# Fitting a minibinder to a PemK/MazF toxin

The surface this binder covers is built from strands, loops and the target's last helix, with hydrophobic side chains lying among charged and polar ones. It belongs to a PemK/MazF family toxin from a type II toxin-antitoxin system of Bacillaceae.

Target sequence: MKNKRGEIWYLEINGKRRPVVIISNDNMVVELDRLVATVTSQKARNEFDVVLEDWEKAGLTKPSVVRCSKINTVHYKELLYKIGKLQEQDLERVIKTIRSYF

Starting minibinder, 80 residues: NRFREFLRSILEEFLENGKPLRFALRKLERDSSGVGKEISESKIRSARRVFRESNGEDDENDLRFLIFILQVFAFFAEEQ

Backbone model:
């Protein structure tokens, strides 16, 4: 199955490309869409930004942050290619932080 | 699974009947207790705020928002 939770993909929407991490439950995917959160190499700005500890093992080339407040649903066709996958500890922190934001 | 089927039924009713988004959200809120997860008005409001912050203030696509909120609800349901 493509586009699994924890995977990091490049997203293209409206001609703009950005890395995202898939956070939707693989067993509860509604239609062809995935829930994603933005990944950036910019600094954390608030308590809902998760600084990744194992960014290199995740396939990223720079120290990176997941902005847990920047969440969207995307069609699978907008996910261009896989960069890598979050390590388990980083994914658990992301999921917990997203739950606290809502 | 019963929860996934519930979410699908909300989306399908919206698509098939052409109802305004508010009817789909009301049904989601009203009927969610039957699948063991209550959707509150405050969570729906929070989801709308997050959606607008991620897509810009002009994104009024009802289908995308409905799919978004169903995904958010599914996300919270997995806590058990």

All structures and outcomes here are computed predictions, and none has been tested by experiment. Each trial mutates the binder and compares it with the reference, the best design so far.

## 1. p.Phe75Tyr

Does p.Phe75Tyr reduce the binder's affinity for the target?

Prediction: Yes, it reduces it, and the start remains the reference. Phe75, in binder helix 4, rests against the target's Ile95, Ile98 and Arg99. With tyrosine, no reliable binding pose emerges. The added hydroxyl probably suits this largely greasy patch poorly.

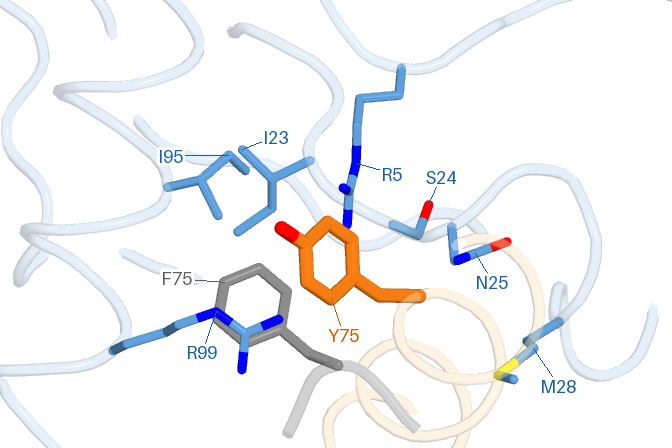
p.Phe75Tyr laid onto the reference pose, with the old side chain gray, the new one orange, and target residues including Ile95 and Arg99 blue. Dashes in these pictures mark polar contacts in a single prediction; the text goes by what most predictions agree on, which may be fewer bonds.

## 2. p.Asn55Met

Would ordering p.Asn55Met give me a better binder?

Prediction: No, a worse one. Asn55, in binder helix 3, hydrogen-bonds to the target's Asn72. Methionine has no amide to offer that partner, which may be why the variant cannot be placed with confidence.

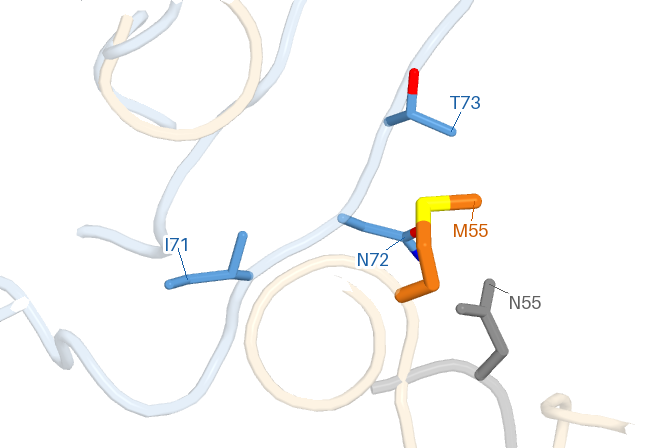
p.Asn55Met laid onto the reference pose, beside target Ile71, Asn72 and Thr73.

## 3. p.Phe68Leu

Should p.Phe68Leu be avoided?

Prediction: Yes, binding drops. Phe68, in binder helix 4, lies across the target's Leu35, Ile71, Asn72 and Thr73. The variant's pose is uncertain, but leucine is likely too small to cover these strand residues as the ring does.

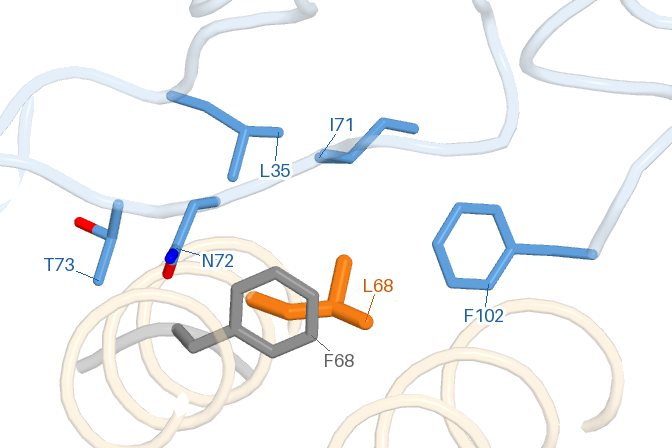
p.Phe68Leu laid onto the reference pose, near target Leu35, Ile71 and Thr73.

## 4. p.Ser54Glu + p.Leu63Glu

Does p.Ser54Glu + p.Leu63Glu reduce affinity?

Prediction: No, it raises it greatly, and this variant becomes the reference. In binder helix 3, Ser54 touches the target's Ile71 and hydrogen-bonds to its backbone. Glu54 instead lies against the target's Lys70 and forms a salt bridge with it, while binder Glu53 loses its backbone hydrogen bond to that lysine.

Position 63, in binder helix 4, has no steady target contact before or after. This trial alone cannot divide the credit between the mutations.

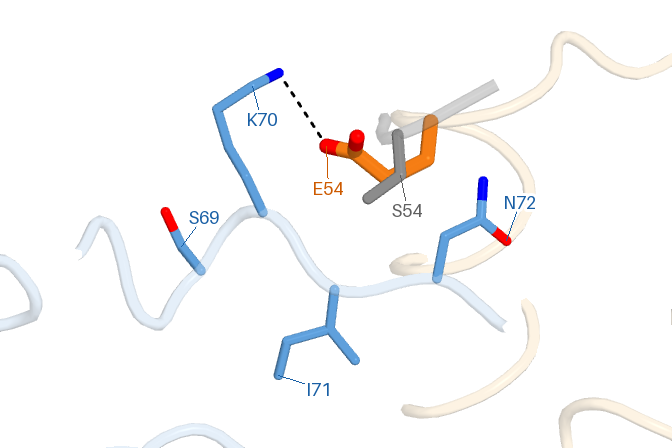
p.Ser54Glu with target Ser69, Lys70, Ile71 and Asn72.

## 5. p.Gln80Ile

Would ordering p.Gln80Ile improve on the binder I have now?

Prediction: No, it gives an equivalent binder, so Gln80 stays. This last binder residue has no steady partner, whereas isoleucine leans on the target's Arg99, and the backbone of binder Phe76 gains a hydrogen bond to the same arginine. Contacts at a chain end may be too mobile to add much.

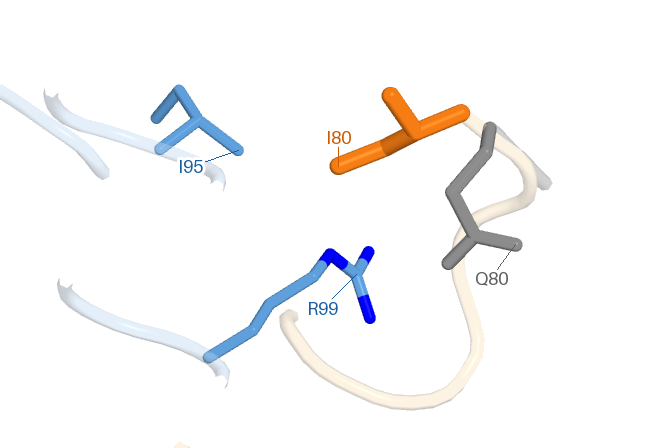
p.Gln80Ile with target Ile95 and Arg99.

## 6. p.Phe76Leu

Should p.Phe76Leu be avoided?

Prediction: No, it boosts binding and joins the reference. Phe76, in binder helix 4, sits against the target's Arg99 and Phe102. Leucine keeps the Phe102 contact, and its backbone hydrogen-bonds to Arg99. Binder Arg8 also gains a hydrogen bond to the backbone of target Met28. A smaller hydrophobic side chain may let the helix settle more comfortably.

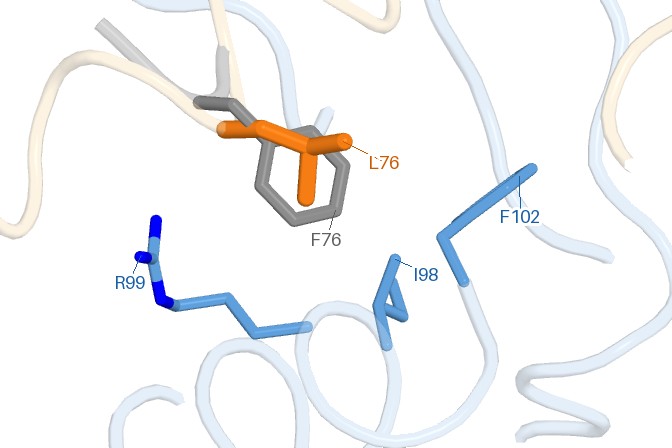
p.Phe76Leu with target Ile98, Arg99 and Phe102.

## 7. p.Leu76Tyr

Does p.Leu76Tyr reduce affinity?

Prediction: Yes, sharply. Tyrosine retains leucine's contacts, adds packing against the target's Arg99 and hydrogen-bonds to the backbone of target Phe102. The contacts therefore do not explain the loss. Since phenylalanine also trails leucine, a bulky ring may be a poor fit here.

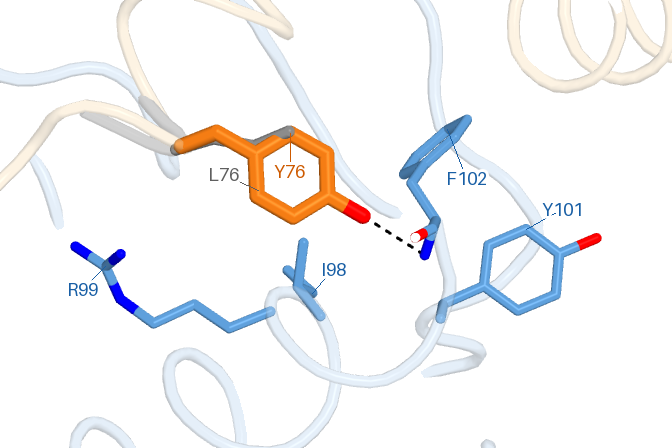
p.Leu76Tyr with target Arg99, Tyr101 and Phe102.

## 8. p.Gln71Asn

Would ordering p.Gln71Asn give me a better binder?

Prediction: No, an equivalent one, and Gln71 is retained. From binder helix 4, the glutamine touches the target's Asp33 and hydrogen-bonds to its backbone and to Thr73. The shorter asparagine turns to the target's Met28 and the backbone of Val29. Nearby contacts come and go, and the exchange appears to balance out.

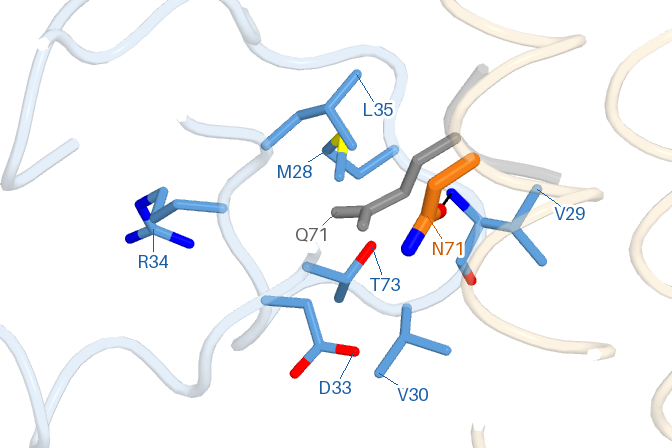
p.Gln71Asn with target Met28, Val29, Asp33 and Thr73.

## 9. p.Leu76Asp

Should p.Leu76Asp be avoided?

Prediction: Yes, binding drops steeply. Leucine covers the target's Phe102, while the aspartate variant finds no dependable pose. Even with the target's positive Arg99 nearby, a charge seems a poor substitute for hydrophobic contact. Taken together, the variants here suggest a preference for a medium-sized, nonpolar side chain.

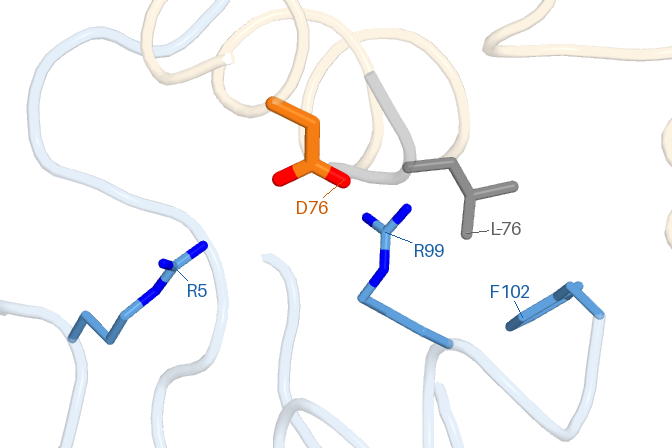
p.Leu76Asp laid onto the reference pose, near target Arg5, Arg99 and Phe102.

## 10. p.Glu54Ser

Does p.Glu54Ser reduce affinity?

Prediction: No, it leaves it about as is, and the reference keeps Glu54. Serine gives up the salt bridge to the target's Lys70 but still touches it, and hydrogen-bonds to the backbones of target Ser69 and Ile71.

Undoing half of trial 4 at no clear cost points to p.Leu63Glu as the likelier source of that gain, although the binder now also carries Leu76. With no steady target contact, Glu63 might act through the binder's own fold or charge.

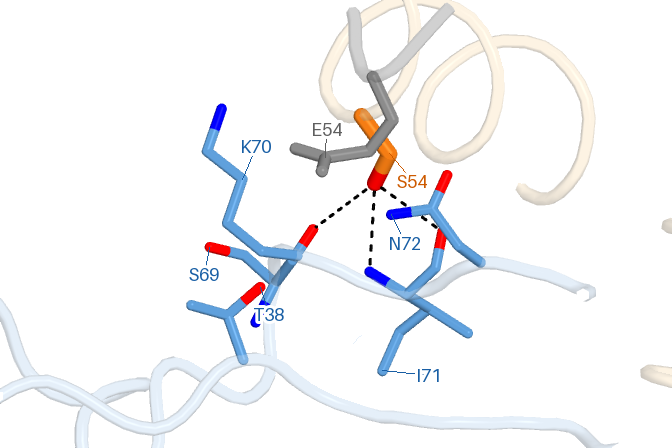
p.Glu54Ser with target Ser69, Lys70 and Ile71.

## 11. p.Gln80Trp

Would ordering p.Gln80Trp get me a stronger binder?

Prediction: No, a comparable one, so it is set aside. The binder's terminal glutamine only grazes the target's Arg99, and tryptophan finds no lasting partner. Binder Ala47 picks up a contact with target Phe102 to no evident benefit. Again, the chain end looks tolerant.

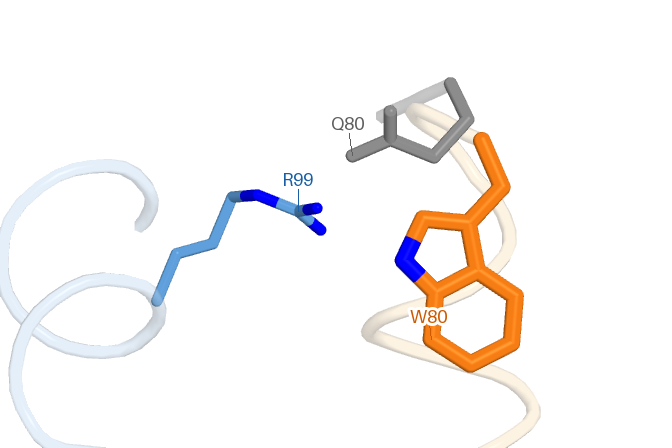
p.Gln80Trp with target Arg99.

## 12. p.Ser46Arg

Should p.Ser46Arg be avoided?

Prediction: No, it strengthens binding and is carried forward. Ser46, in binder helix 3, scarcely reaches the target's Phe102. Arginine lies along both Tyr101 and Phe102 of the target and hydrogen-bonds to the Tyr101 backbone, while binder Val50 gains contact with target Ile71. A long side chain ending in a hydrogen-bond donor seems to span a gap that serine cannot.

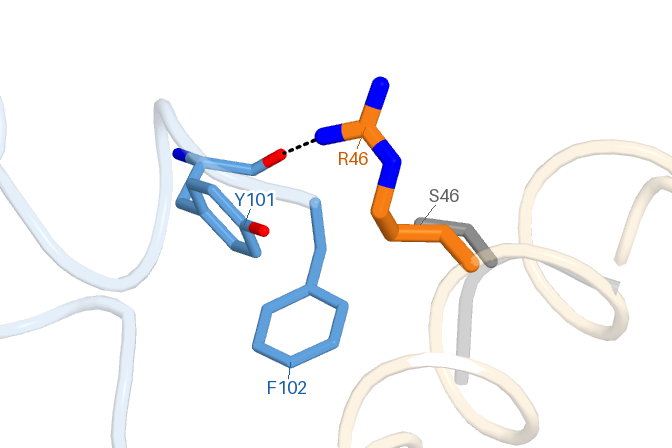
p.Ser46Arg with target Tyr101 and Phe102.

## 13. p.Arg8Asp + p.Glu78Lys

Does p.Arg8Asp + p.Glu78Lys reduce affinity?

Prediction: Yes, it lowers it. In binder helix 1, Asp8 still touches the target's Val29 but lacks arginine's hydrogen bond to the Met28 backbone. In the binder's tail, Glu78 forms a salt bridge with target Arg5 and a hydrogen bond with Asn25, whereas Lys78 merely brushes target Arg99. A positive charge is plausibly unwelcome among those arginines, but either reversal could cause the loss.

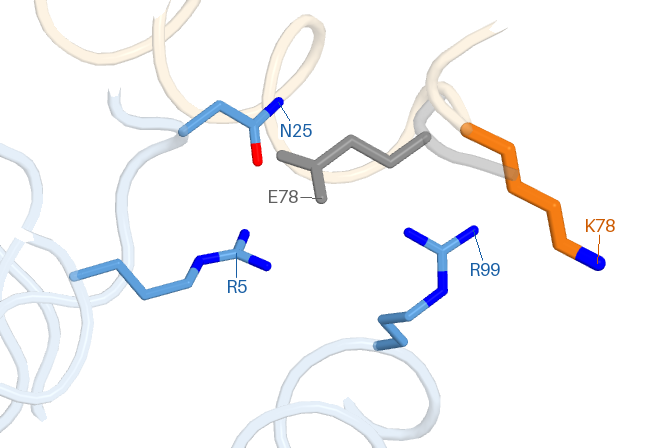
p.Glu78Lys with target Arg5, Asn25 and Arg99.

## 14. p.Val50Leu + p.Arg64His

Would ordering p.Val50Leu + p.Arg64His give me a better binder?

Prediction: No, an equivalent one, and neither mutation is kept. In binder helix 3, Leu50 preserves valine's contacts with the target's Ile71, Tyr101 and Phe102 and adds Ser69. In helix 4, His64 preserves arginine's hydrogen bond to the backbone of target Thr73 and adds others to Asn72 and Thr73. Binder Gln71, however, loses its own bond to Thr73 and its packing with target Asp33 and Leu35, perhaps cancelling the gains.

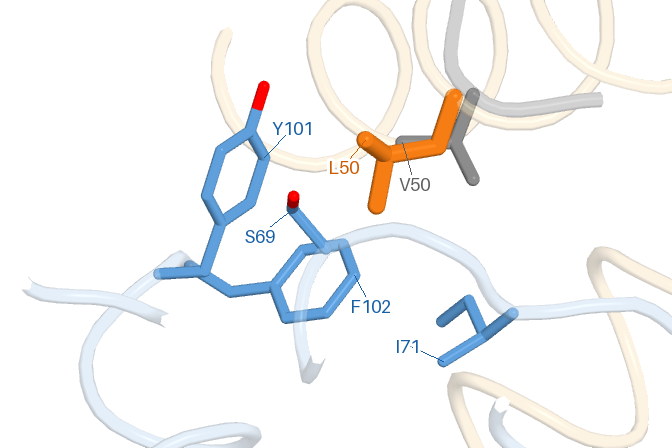
p.Val50Leu with target Ser69, Ile71, Tyr101 and Phe102.

## 15. p.Leu7Tyr + p.Glu78Asp

Should p.Leu7Tyr + p.Glu78Asp be avoided?

Prediction: Yes, binding falls a long way. Leu7, in binder helix 1, rests on the target's Val29, a contact tyrosine fails to hold. Binder Arg4, Arg8 and Ile67 also lose contacts with that target loop. Asp78 keeps glutamate's links to target Arg5 and Asn25, so suspicion falls on the tyrosine, though neither mutation is tested alone.

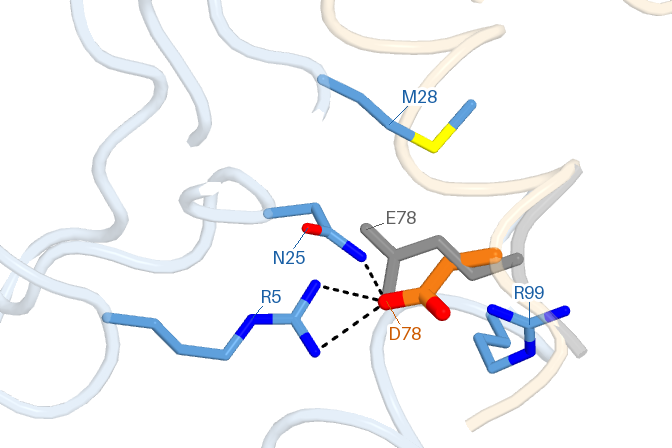
p.Glu78Asp with target Arg5, Asn25, Met28 and Arg99.

## 16. p.Ala47Arg

Does p.Ala47Arg reduce affinity?

Prediction: Yes, it reduces it. Ala47, in binder helix 3, hardly meets the target's Phe102. Arginine makes firmer contact, but binder Arg46 stops lying against target Tyr101 and Phe102, and binder Lys43 loses its hydrogen bond to the Phe102 backbone. The newcomer probably crowds better-placed neighbors.

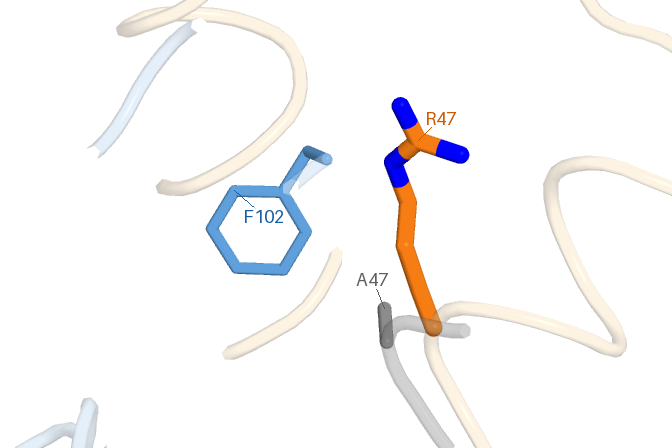
p.Ala47Arg with target Phe102.

## 17. p.Arg46Lys

Would ordering p.Arg46Lys improve on my current binder?

Prediction: No, it is about equal, and Arg46 stays. Lysine loses the contact with the target's Phe102 but still lies against Tyr101 and hydrogen-bonds to its backbone. Reaching Tyr101 with a long, positive side chain appears to be what counts.

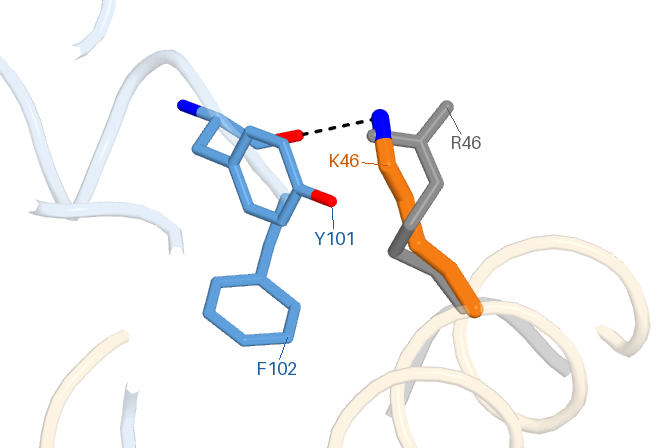
p.Arg46Lys with target Tyr101 and Phe102.

## 18. p.Phe51Lys

Should p.Phe51Lys be avoided?

Prediction: Yes, binding drops heavily. Phe51, in binder helix 3, only skims the target's Asn72, and lysine gains a hydrogen bond there. Yet binder Glu54 loses its salt bridge to target Lys70, and binder Arg4 and Arg8 let go of target Asn27 and Met28. Such scattered losses suggest that the ring supports the binder's own fold.

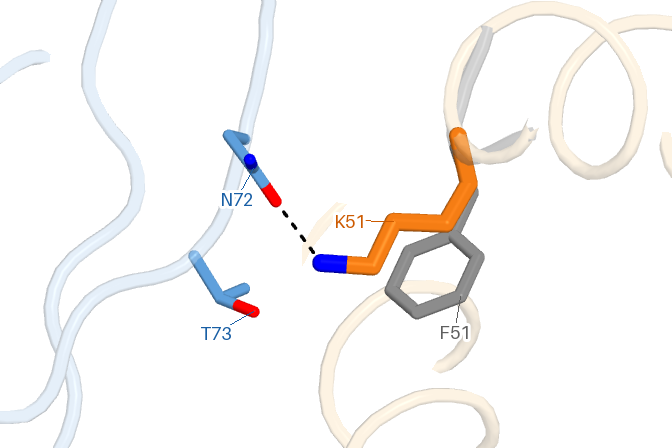
p.Phe51Lys with target Asn72 and Thr73.

## 19. p.Arg4Ala + p.Phe51His

Does p.Arg4Ala + p.Phe51His reduce affinity?

Prediction: Yes, it weakens it, and the reference stands. In binder helix 1, alanine gives up Arg4's contact with the target's Asn27. His51, like phenylalanine, makes only glancing contact with target Asn72. The cost could come from the lost contact, a more polar ring within the binder, or both.

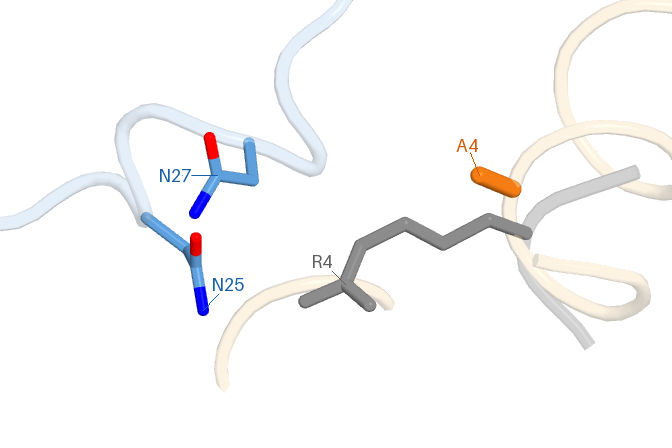
p.Arg4Ala with target Asn25 and Asn27.

## The best design

The top-ranked design carries p.Ser46Arg + p.Ser54Glu + p.Leu63Glu + p.Phe76Leu. It is predicted to bind far better than the start, with a confidently modelled interface.

Final sequence: NRFREFLRSILEEFLENGKPLRFALRKLERDSSGVGKEISESKIRRARRVFREENGEDDENDERFLIFILQVFAFLAEEQ

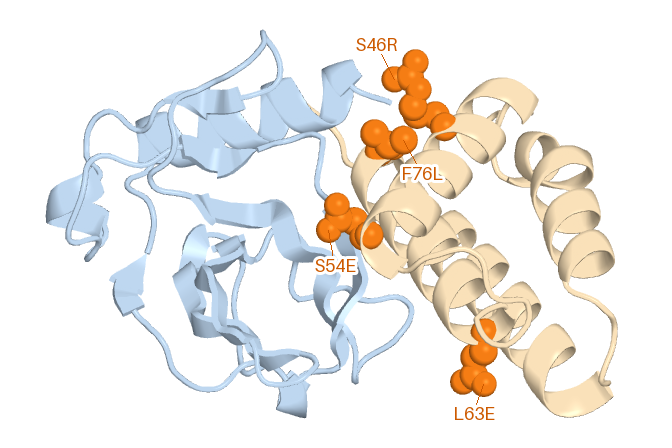
The final complex, with the target pale blue, the binder pale orange and side chains that differ from the start as orange spheres.

## What this target wants from a binder

The predictions favor a hydrophobic center on binder helix 4: Phe68 over the target's Leu35 and Ile71, Phe75 against its Ile95 and Ile98, and Leu76 on its Phe102. Around that center, they favor arginine or lysine at binder position 46 to reach target Tyr101, and asparagine at 55 to pair with target Asn72. Glutamate at binder position 63 probably helps indirectly.

Paired mutations give more tentative support for keeping binder Arg4, Leu7 and Arg8 on the target's Asn27 to Val29 loop, and an acidic residue at binder position 78 facing target Arg5. Binder positions 54, 71 and 80 tolerate the alternatives tried, as do 50 and 64 when changed together.

In the binder, the predictions argue against leucine at 68, tyrosine at 75, a ring or negative charge at 76, arginine at 47 and lysine in place of Phe51. They also discourage judging a mutation by its own new contacts, since an added hydrogen bond can accompany a much weaker predicted binder.